# Design review: a minibinder against an Actinomycetes DUF3224 protein

The target was a DUF3224 domain-containing protein from Actinomycetes, possibly a single domain of it.

Target sequence: MFTAAFDQSTGMGTYVAMESFEGALHGRSGAFNFAHSATTSGEDRQGEFFVIVPGSGTSELAGITGAGGITVDADGTHRIWFDYDLGK

Starting minibinder: SNRAVFDLDDPDVPVSHGLPAKDNYDPGGPRLIINESQALRVARRALRISREPDPEAKLRAYLREAARRFDATISFSLSPGLLIVTITAN

A model of the two together, with the target as the first chain:
């Protein structure tokens, strides 16, 4: 789920999202949820919050925790990154 | 513990809003149920449309097509000075 609210006059927007990942991280397959929010005036992200939802990991990603973010490279490429730990 | 990085503009990173959905799941590759960059792009296009004359019908048409493309439910609220857009994967 993704919700964004925009001030029409300035174009400043704030969004919150609860998102799902399915796939593999470094050869470990599974799924997890992550929560993300930011305020943006264009392509920037200010006040970014990004957390891997504890307890949401499945299969080989069971126990995943961490943080992440979205960045835009100099060439305009959008990237998502996860800094994660599987714990013990 | 490690850092994994994915290119959200890479056509090999699947965007699935519940479908194909369609079996976009690949154990060797990443999949996102909602690609946040794509969702924000849809919401920004809606913002631009909201500033046009007679925006409500245009918003409904655009967001209906976006909902179809991403297999999602999309709603909006337009009040004086404020647009809210919600996107939920089906």
């Amino acid at each position: 789920m993704f919700t964004a609210a925009f001030d029409q006059s300035t174009g400043m927007g704030t969004y919150v999202a609860m998102e799902s990942f399915e796939g593999a991280l470094h050869g470990r397959s599974g799924a997890f949820n992550f929560a993300h929010s930011a305020t943006t005036s264009g392509e920037d992200r200010q006040g970014e919050f990004f957390v891997i939802v504890p307890g949401s990991g499945t299969s080989e990603l069971a126990g995943i925790t961490g943080a992440g973010g979205i960045t835009v490279d100099a060439d305009g490429t959008h990237r998502i990154w996860f800094d994660y730990d599987l714990g013990k | 513990s490690n850092r994994a990085v994915f290119d959200l503009d890479d056509p090999d990173v699947p965007v699935s809003h519940g479908l194909p959905a369609k079996d976009n799941y690949d154990p060797g590759g990443p999949r996102l149920i909602i690609n946040e960059s794509q969702a924000l792009r849809v919401a920004r296009r809606a913002l631009r449309i909201s500033r046009e004359p007679d925006p409500e019908a245009k918003l409904r048409a655009y967001l209906r097509e976006a909902a179809r493309r991403f297999d999602a439910t999309i709603s909006f609220s337009l009040s004086p000075g404020l647009l809210i857009v919600t996107i939920t994967a089906n």

All structures were modeled, and every effect on binding is a prediction that has not been tested by experiment.

## The first strand, the loops and the helix ends

Round 1 swapped binder Ile33 to Gly and Glu36 to Gln, and the pair tied with the starting design in silico. Gly33 gave up a contact with target Ser20, while Gln36 removed a like-charge pairing with target Glu19 and hydrogen-bonded to target Arg45. The effects may have offset each other. The starting design remained the baseline, the best design so far.

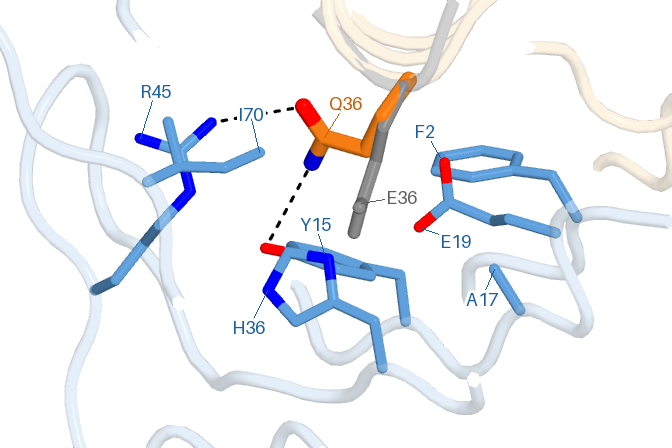
Glu36 to Gln, with the old side chain gray, the new one orange, and target residues including Tyr15, Glu19, His36 and Arg45 blue. Here and below, any dashes link polar atoms that lie close in one sampled model; a bond that most other predictions lack is treated as absent in the text.

In round 2, Val5 to Glu with His17 to Ser outperformed the baseline in silico, and both swaps were kept. On the binder's first strand, position 5 shifted from target Arg79 to Trp81. In the loop, where His17 had lacked a stable partner, Ser17 paired backbones with target Met1 and hydrogen-bonded to target Glu19. Binder Pro14 and Val15 also gained contacts, so better loop seating is plausible, though neither swap was tested alone.

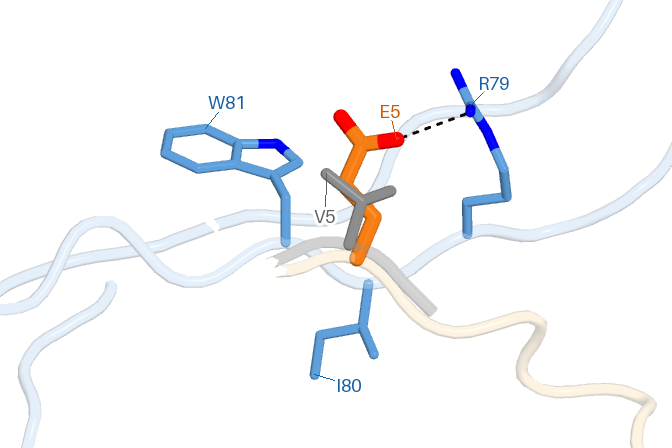
Val5 to Glu beside target Arg79, Ile80 and Trp81.

Round 3, Arg3 to Phe and Ser50 to Tyr, matched the baseline in silico and was not kept. Phe3 preserved the strand's contacts with target His26 and Trp81. On the helix, Tyr50 traded a side-chain hydrogen bond to target Gln8 for packing against it.

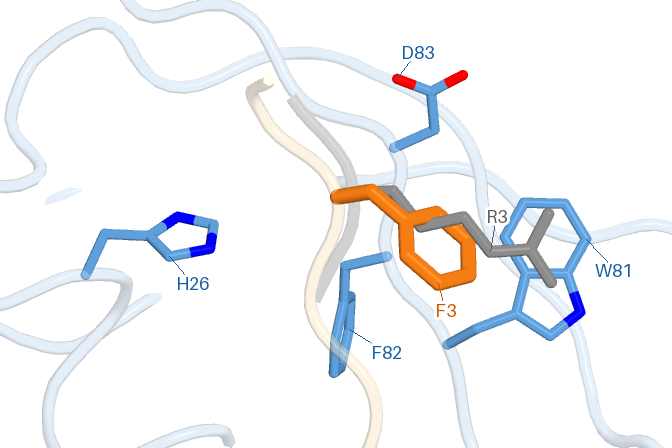
Arg3 to Phe near target His26, Trp81 and Asp83.

Glu5 to Lys and Pro14 to Val, in round 4, underperformed in silico. Lys5 reached target Arg79, bringing positive charges together, and Val14 lost the proline's packing against target Phe21. Either change could have been responsible.

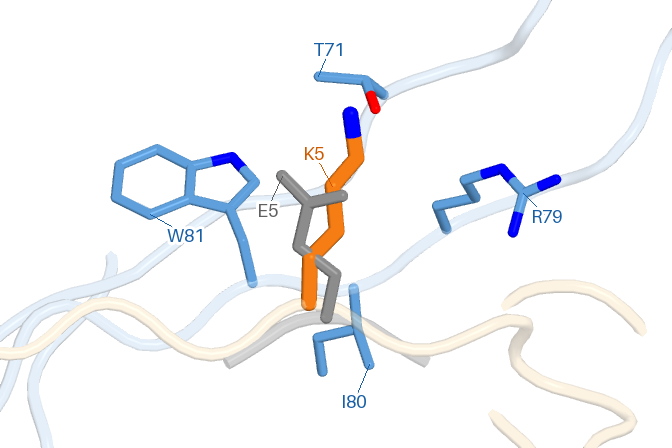
Glu5 to Lys near target Arg79 and Trp81.

Round 5 combined Arg31 to Lys with Ser37 to Leu, outperformed in silico and became the baseline. Loop position 31 had no lasting target contact before or after. On the helix, Leu37 replaced a hydrogen bond to target His78 with nonpolar packing, which may suit that ring better, although the swap was not isolated.

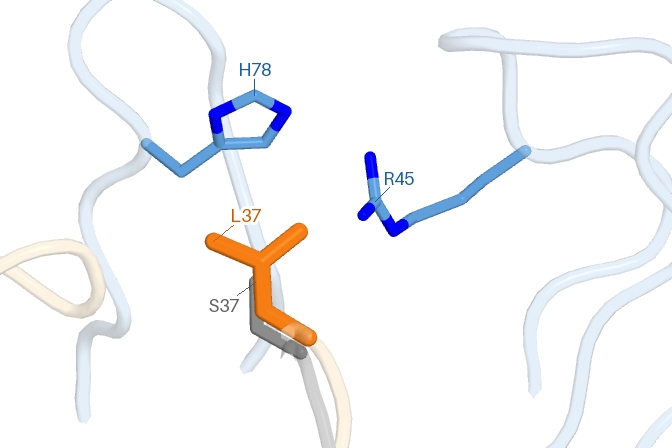
Ser37 to Leu beside target Arg45 and His78.

## The third strand and the helix face

Thr88 to Tyr left round 6 level with the baseline in silico and was dropped. The larger ring on the binder's third strand rested against target Met1, which threonine had only grazed, but this brought no predicted advantage.

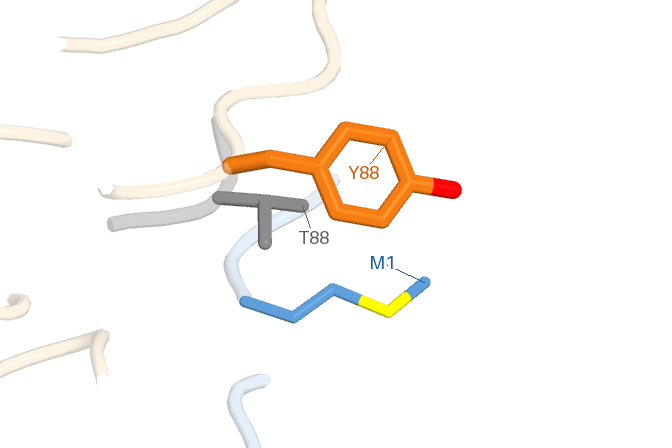
Thr88 to Tyr beside target Met1.

Round 7 swapped Arg44 to Leu and underperformed by a wide margin in silico. From the helix, arginine had lain against target Phe6 and hydrogen-bonded to the backbones of target Gly11 and Thr40. Leucine's side chain cannot make such bonds, a likely cause, but the variant could not be placed reliably on the target, so its contacts are unknown.

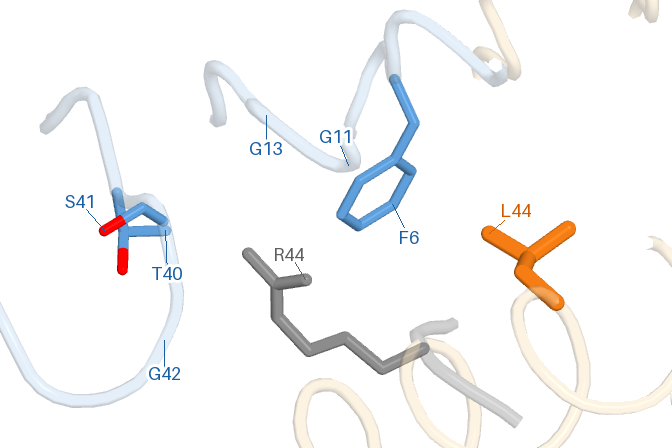
Arg44 to Leu, laid onto the earlier design's pose, near target Phe6, Gly11 and Thr40.

With Leu37 to Arg, round 8 underperformed in silico. Arg37 still touched target His78 and added a hydrogen bond to it, while binder Asp9 lost its bonds to that residue. Together with round 5, this suggested that position 37 preferred a nonpolar side chain to a hydrogen-bonding one.

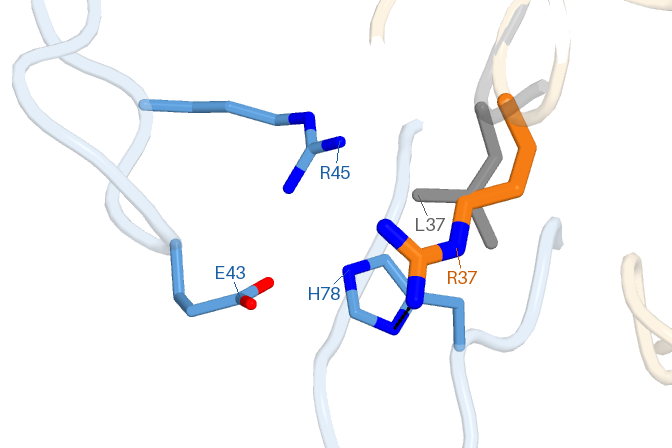
Leu37 to Arg near target Glu43, Arg45 and His78.

## The long loop and its neighboring helix

Round 9 made the Ile33 to Gly swap alone, and it outperformed the baseline in silico and was carried forward. Neither residue held a steady target contact in this background. Elsewhere, binder Val15 gained packing against target Phe21, and binder Tyr25 against target Glu22 and Gly23, even as binder Asp9 let go of target His78. Glycine's flexibility may have let the loop settle. In round 1, the accompanying Gln36 or the earlier background may have masked that benefit.

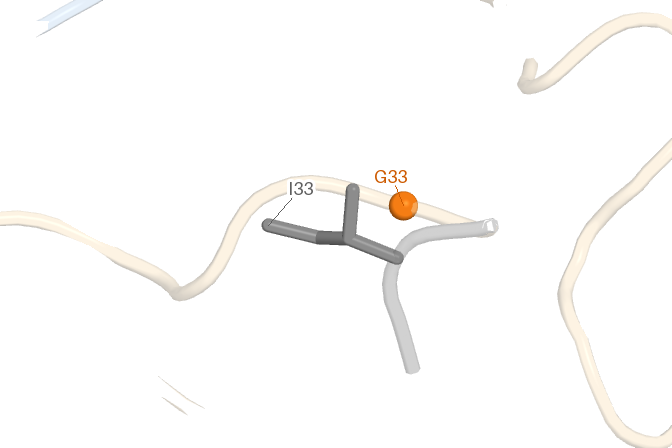
Ile33 to Gly, with no target residue close enough to be drawn.

In round 10, Leu19 to Lys made no appreciable difference in silico, so the baseline stood. Leucine had only brushed target Ser20 and Glu22. Lys19 formed a backbone-mediated hydrogen bond with target Ser20, but its charge found no partner.

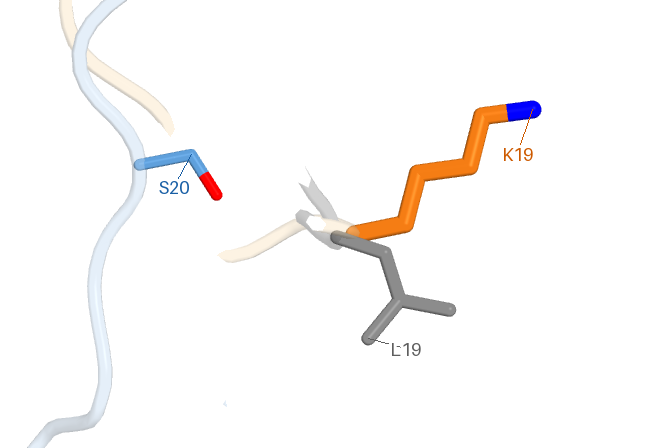
Leu19 to Lys beside target Ser20.

Ser16 to Asp with Arg44 to Glu underperformed severely in silico in round 11. Asp16 lost the backbone pairing with target Ser20, and neighboring binder Pro14 and Val15 came away from target Phe21. Glu44 still lay against target Phe6 but no longer against Gly42. Both the loosened loop and the charge reversal could have contributed.

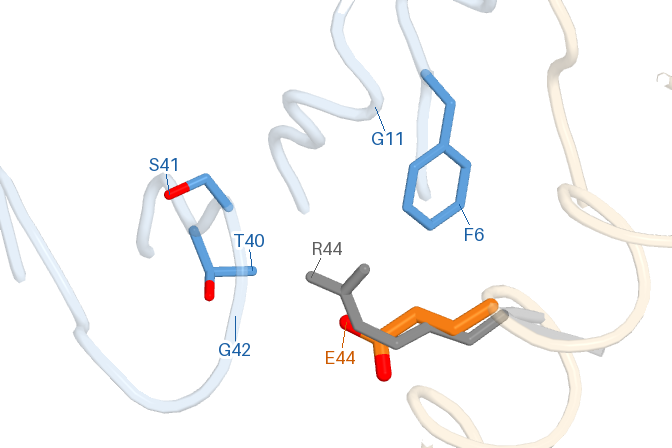
Arg44 to Glu near target Phe6, Thr40 and Gly42.

## The helix and the aromatic contacts

Round 12, Ala39 to Tyr, underperformed in silico. Both side chains touched target Phe2, but the surroundings rearranged: binder residues 32 to 34 gained contacts while binder Asp7, Leu8 and Pro14 lost some. The ring was probably too bulky to fit without shifting the binder.

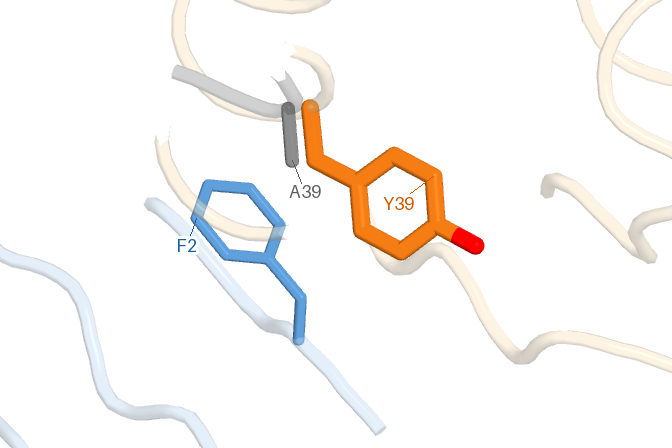
Ala39 to Tyr beside target Phe2.

The swap of Glu36 to Asp in round 13 underperformed heavily in silico. Asp36 kept the hydrogen bond to target His36 and stayed close to the like-charged target Glu19, but stopped packing against target Phe2 and His36. The shorter side chain seems to have kept the electrostatic cost while giving up packing that compensated for it.

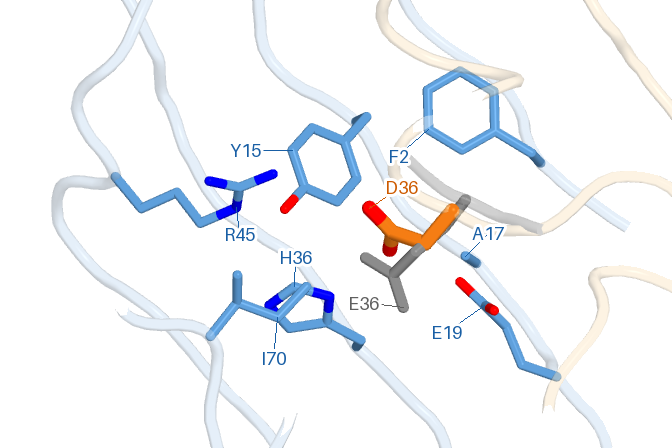
Glu36 to Asp among target Phe2, Glu19, His36 and Ile70.

Round 14 paired Ala43 to Met with Leu82 to Gln, and the result underperformed in silico. Met43 reached beyond target Phe6 to Phe2 and Ala4, while Gln82 kept the backbone hydrogen bond to target Gln8. Binder Ser17 and Glu36 lost contacts with target Glu19. Methionine may have displaced the helix, though its effect cannot be separated from that of Gln82.

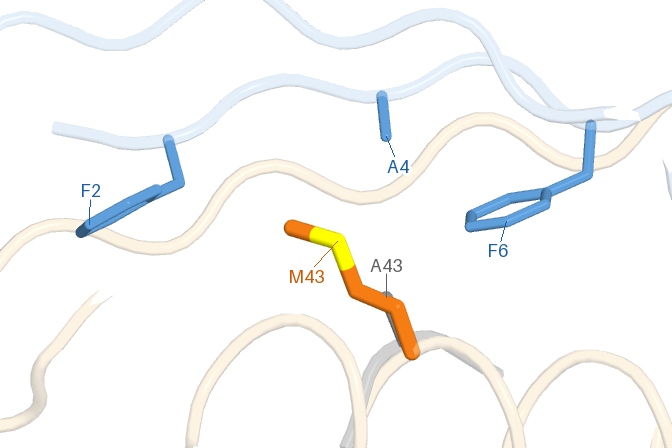
Ala43 to Met near target Phe2, Ala4 and Phe6.

In round 15, Glu36 to Val and Arg44 to Gln together underperformed in silico. Val36 retained packing against target Phe2 but lost target His36 and Ile70. Gln44 stayed against target Phe6 and hydrogen-bonded to the backbone of target Gly42. The setback was smaller than with Asp36 or Leu44, perhaps because valine carries no charge and glutamine can still donate hydrogen bonds.

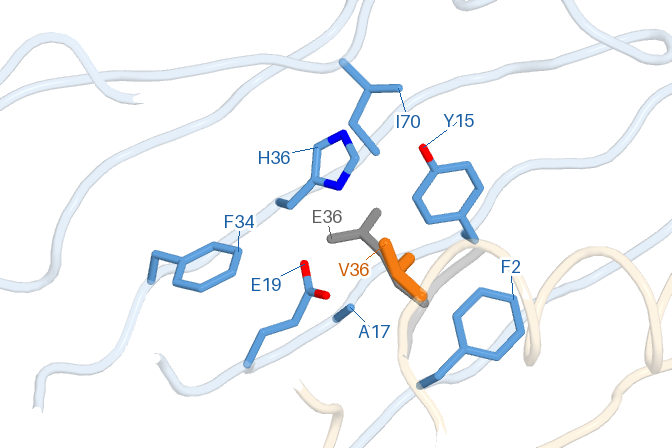
Glu36 to Val among target Phe2, Tyr15, Glu19 and His36.

Phe6 to Leu and Ala39 to Val, the binder swaps of round 16, greatly underperformed in silico. On the first strand, Leu6 kept target Phe21 and Ile80 but no longer reached target Leu25 or Phe82. Val39 touched target Phe2, as alanine had. An underfilled hydrophobic pocket is a reasonable explanation, with crowding at position 39 also possible.

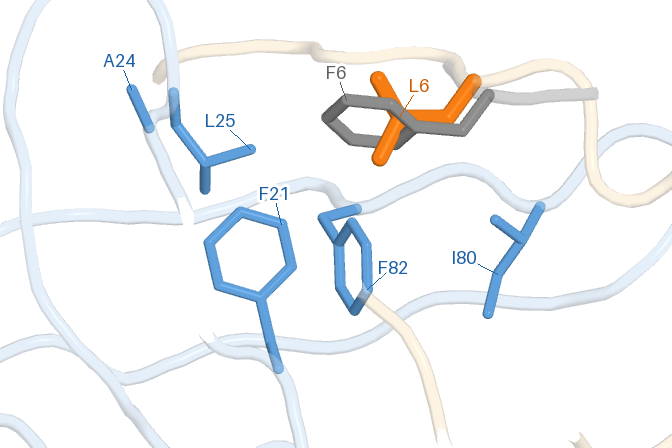
Binder Phe6 to Leu among target Phe21, Leu25, Ile80 and Phe82.

Round 17 swapped Arg51 to Gln, performed on a par with the baseline in silico and was not kept. Both helix side chains hydrogen-bonded to the backbone of target Gln8, so the positive charge appeared dispensable there.

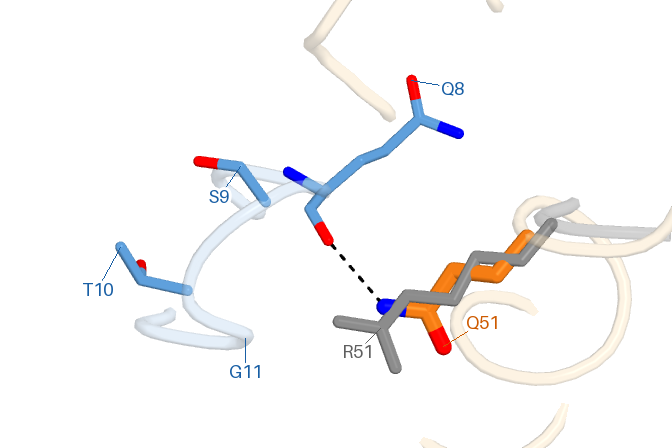
Arg51 to Gln near target Gln8, Ser9, Thr10 and Gly11.

## The whole interface

The best design came from round 9 and far outperformed the start in silico, with a confidently predicted interface. It carried Val5 to Glu, His17 to Ser, Arg31 to Lys, Ile33 to Gly and Ser37 to Leu.

Final minibinder: SNRAEFDLDDPDVPVSSGLPAKDNYDPGGPKLGINELQALRVARRALRISREPDPEAKLRAYLREAARRFDATISFSLSPGLLIVTITAN

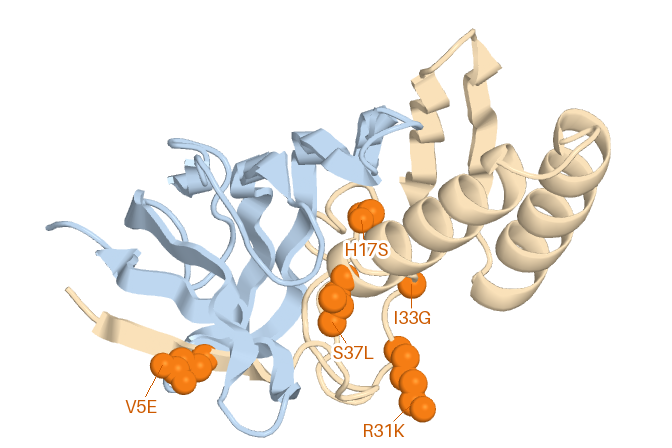
The final complex, with the target pale blue, the binder pale orange and the side chains that differ from the start as orange spheres.

The predictions favored a binder that paired backbones with the target along two stretches: binder residues 2 to 8 against target residues 78 to 84, and binder residues 81 to 87 against target residues 2 to 8. The best design filled the pocket at target Phe21, Leu25, Ile80 and Phe82 with the aromatic binder Phe6. Its long loop did best with Pro14, Ser16 and Ser17 against the target and a flexible Gly33, although of these strand and loop choices only Gly33 was tested alone.

On the binder's helix, the models favored glutamate's reach at 36 (glutamine may also serve), nonpolar leucine at 37, small side chains at 39 and probably 43, and a long hydrogen-bond donor, arginine, at 44. Swaps at binder positions 3, 19, 50, 51 and 88 changed little. The predictions argued against shortening Glu36, replacing Arg44, placing arginine at 37, adding bulk over target Phe2 and, less certainly, shrinking binder Phe6 or disturbing the loop's backbone pairing.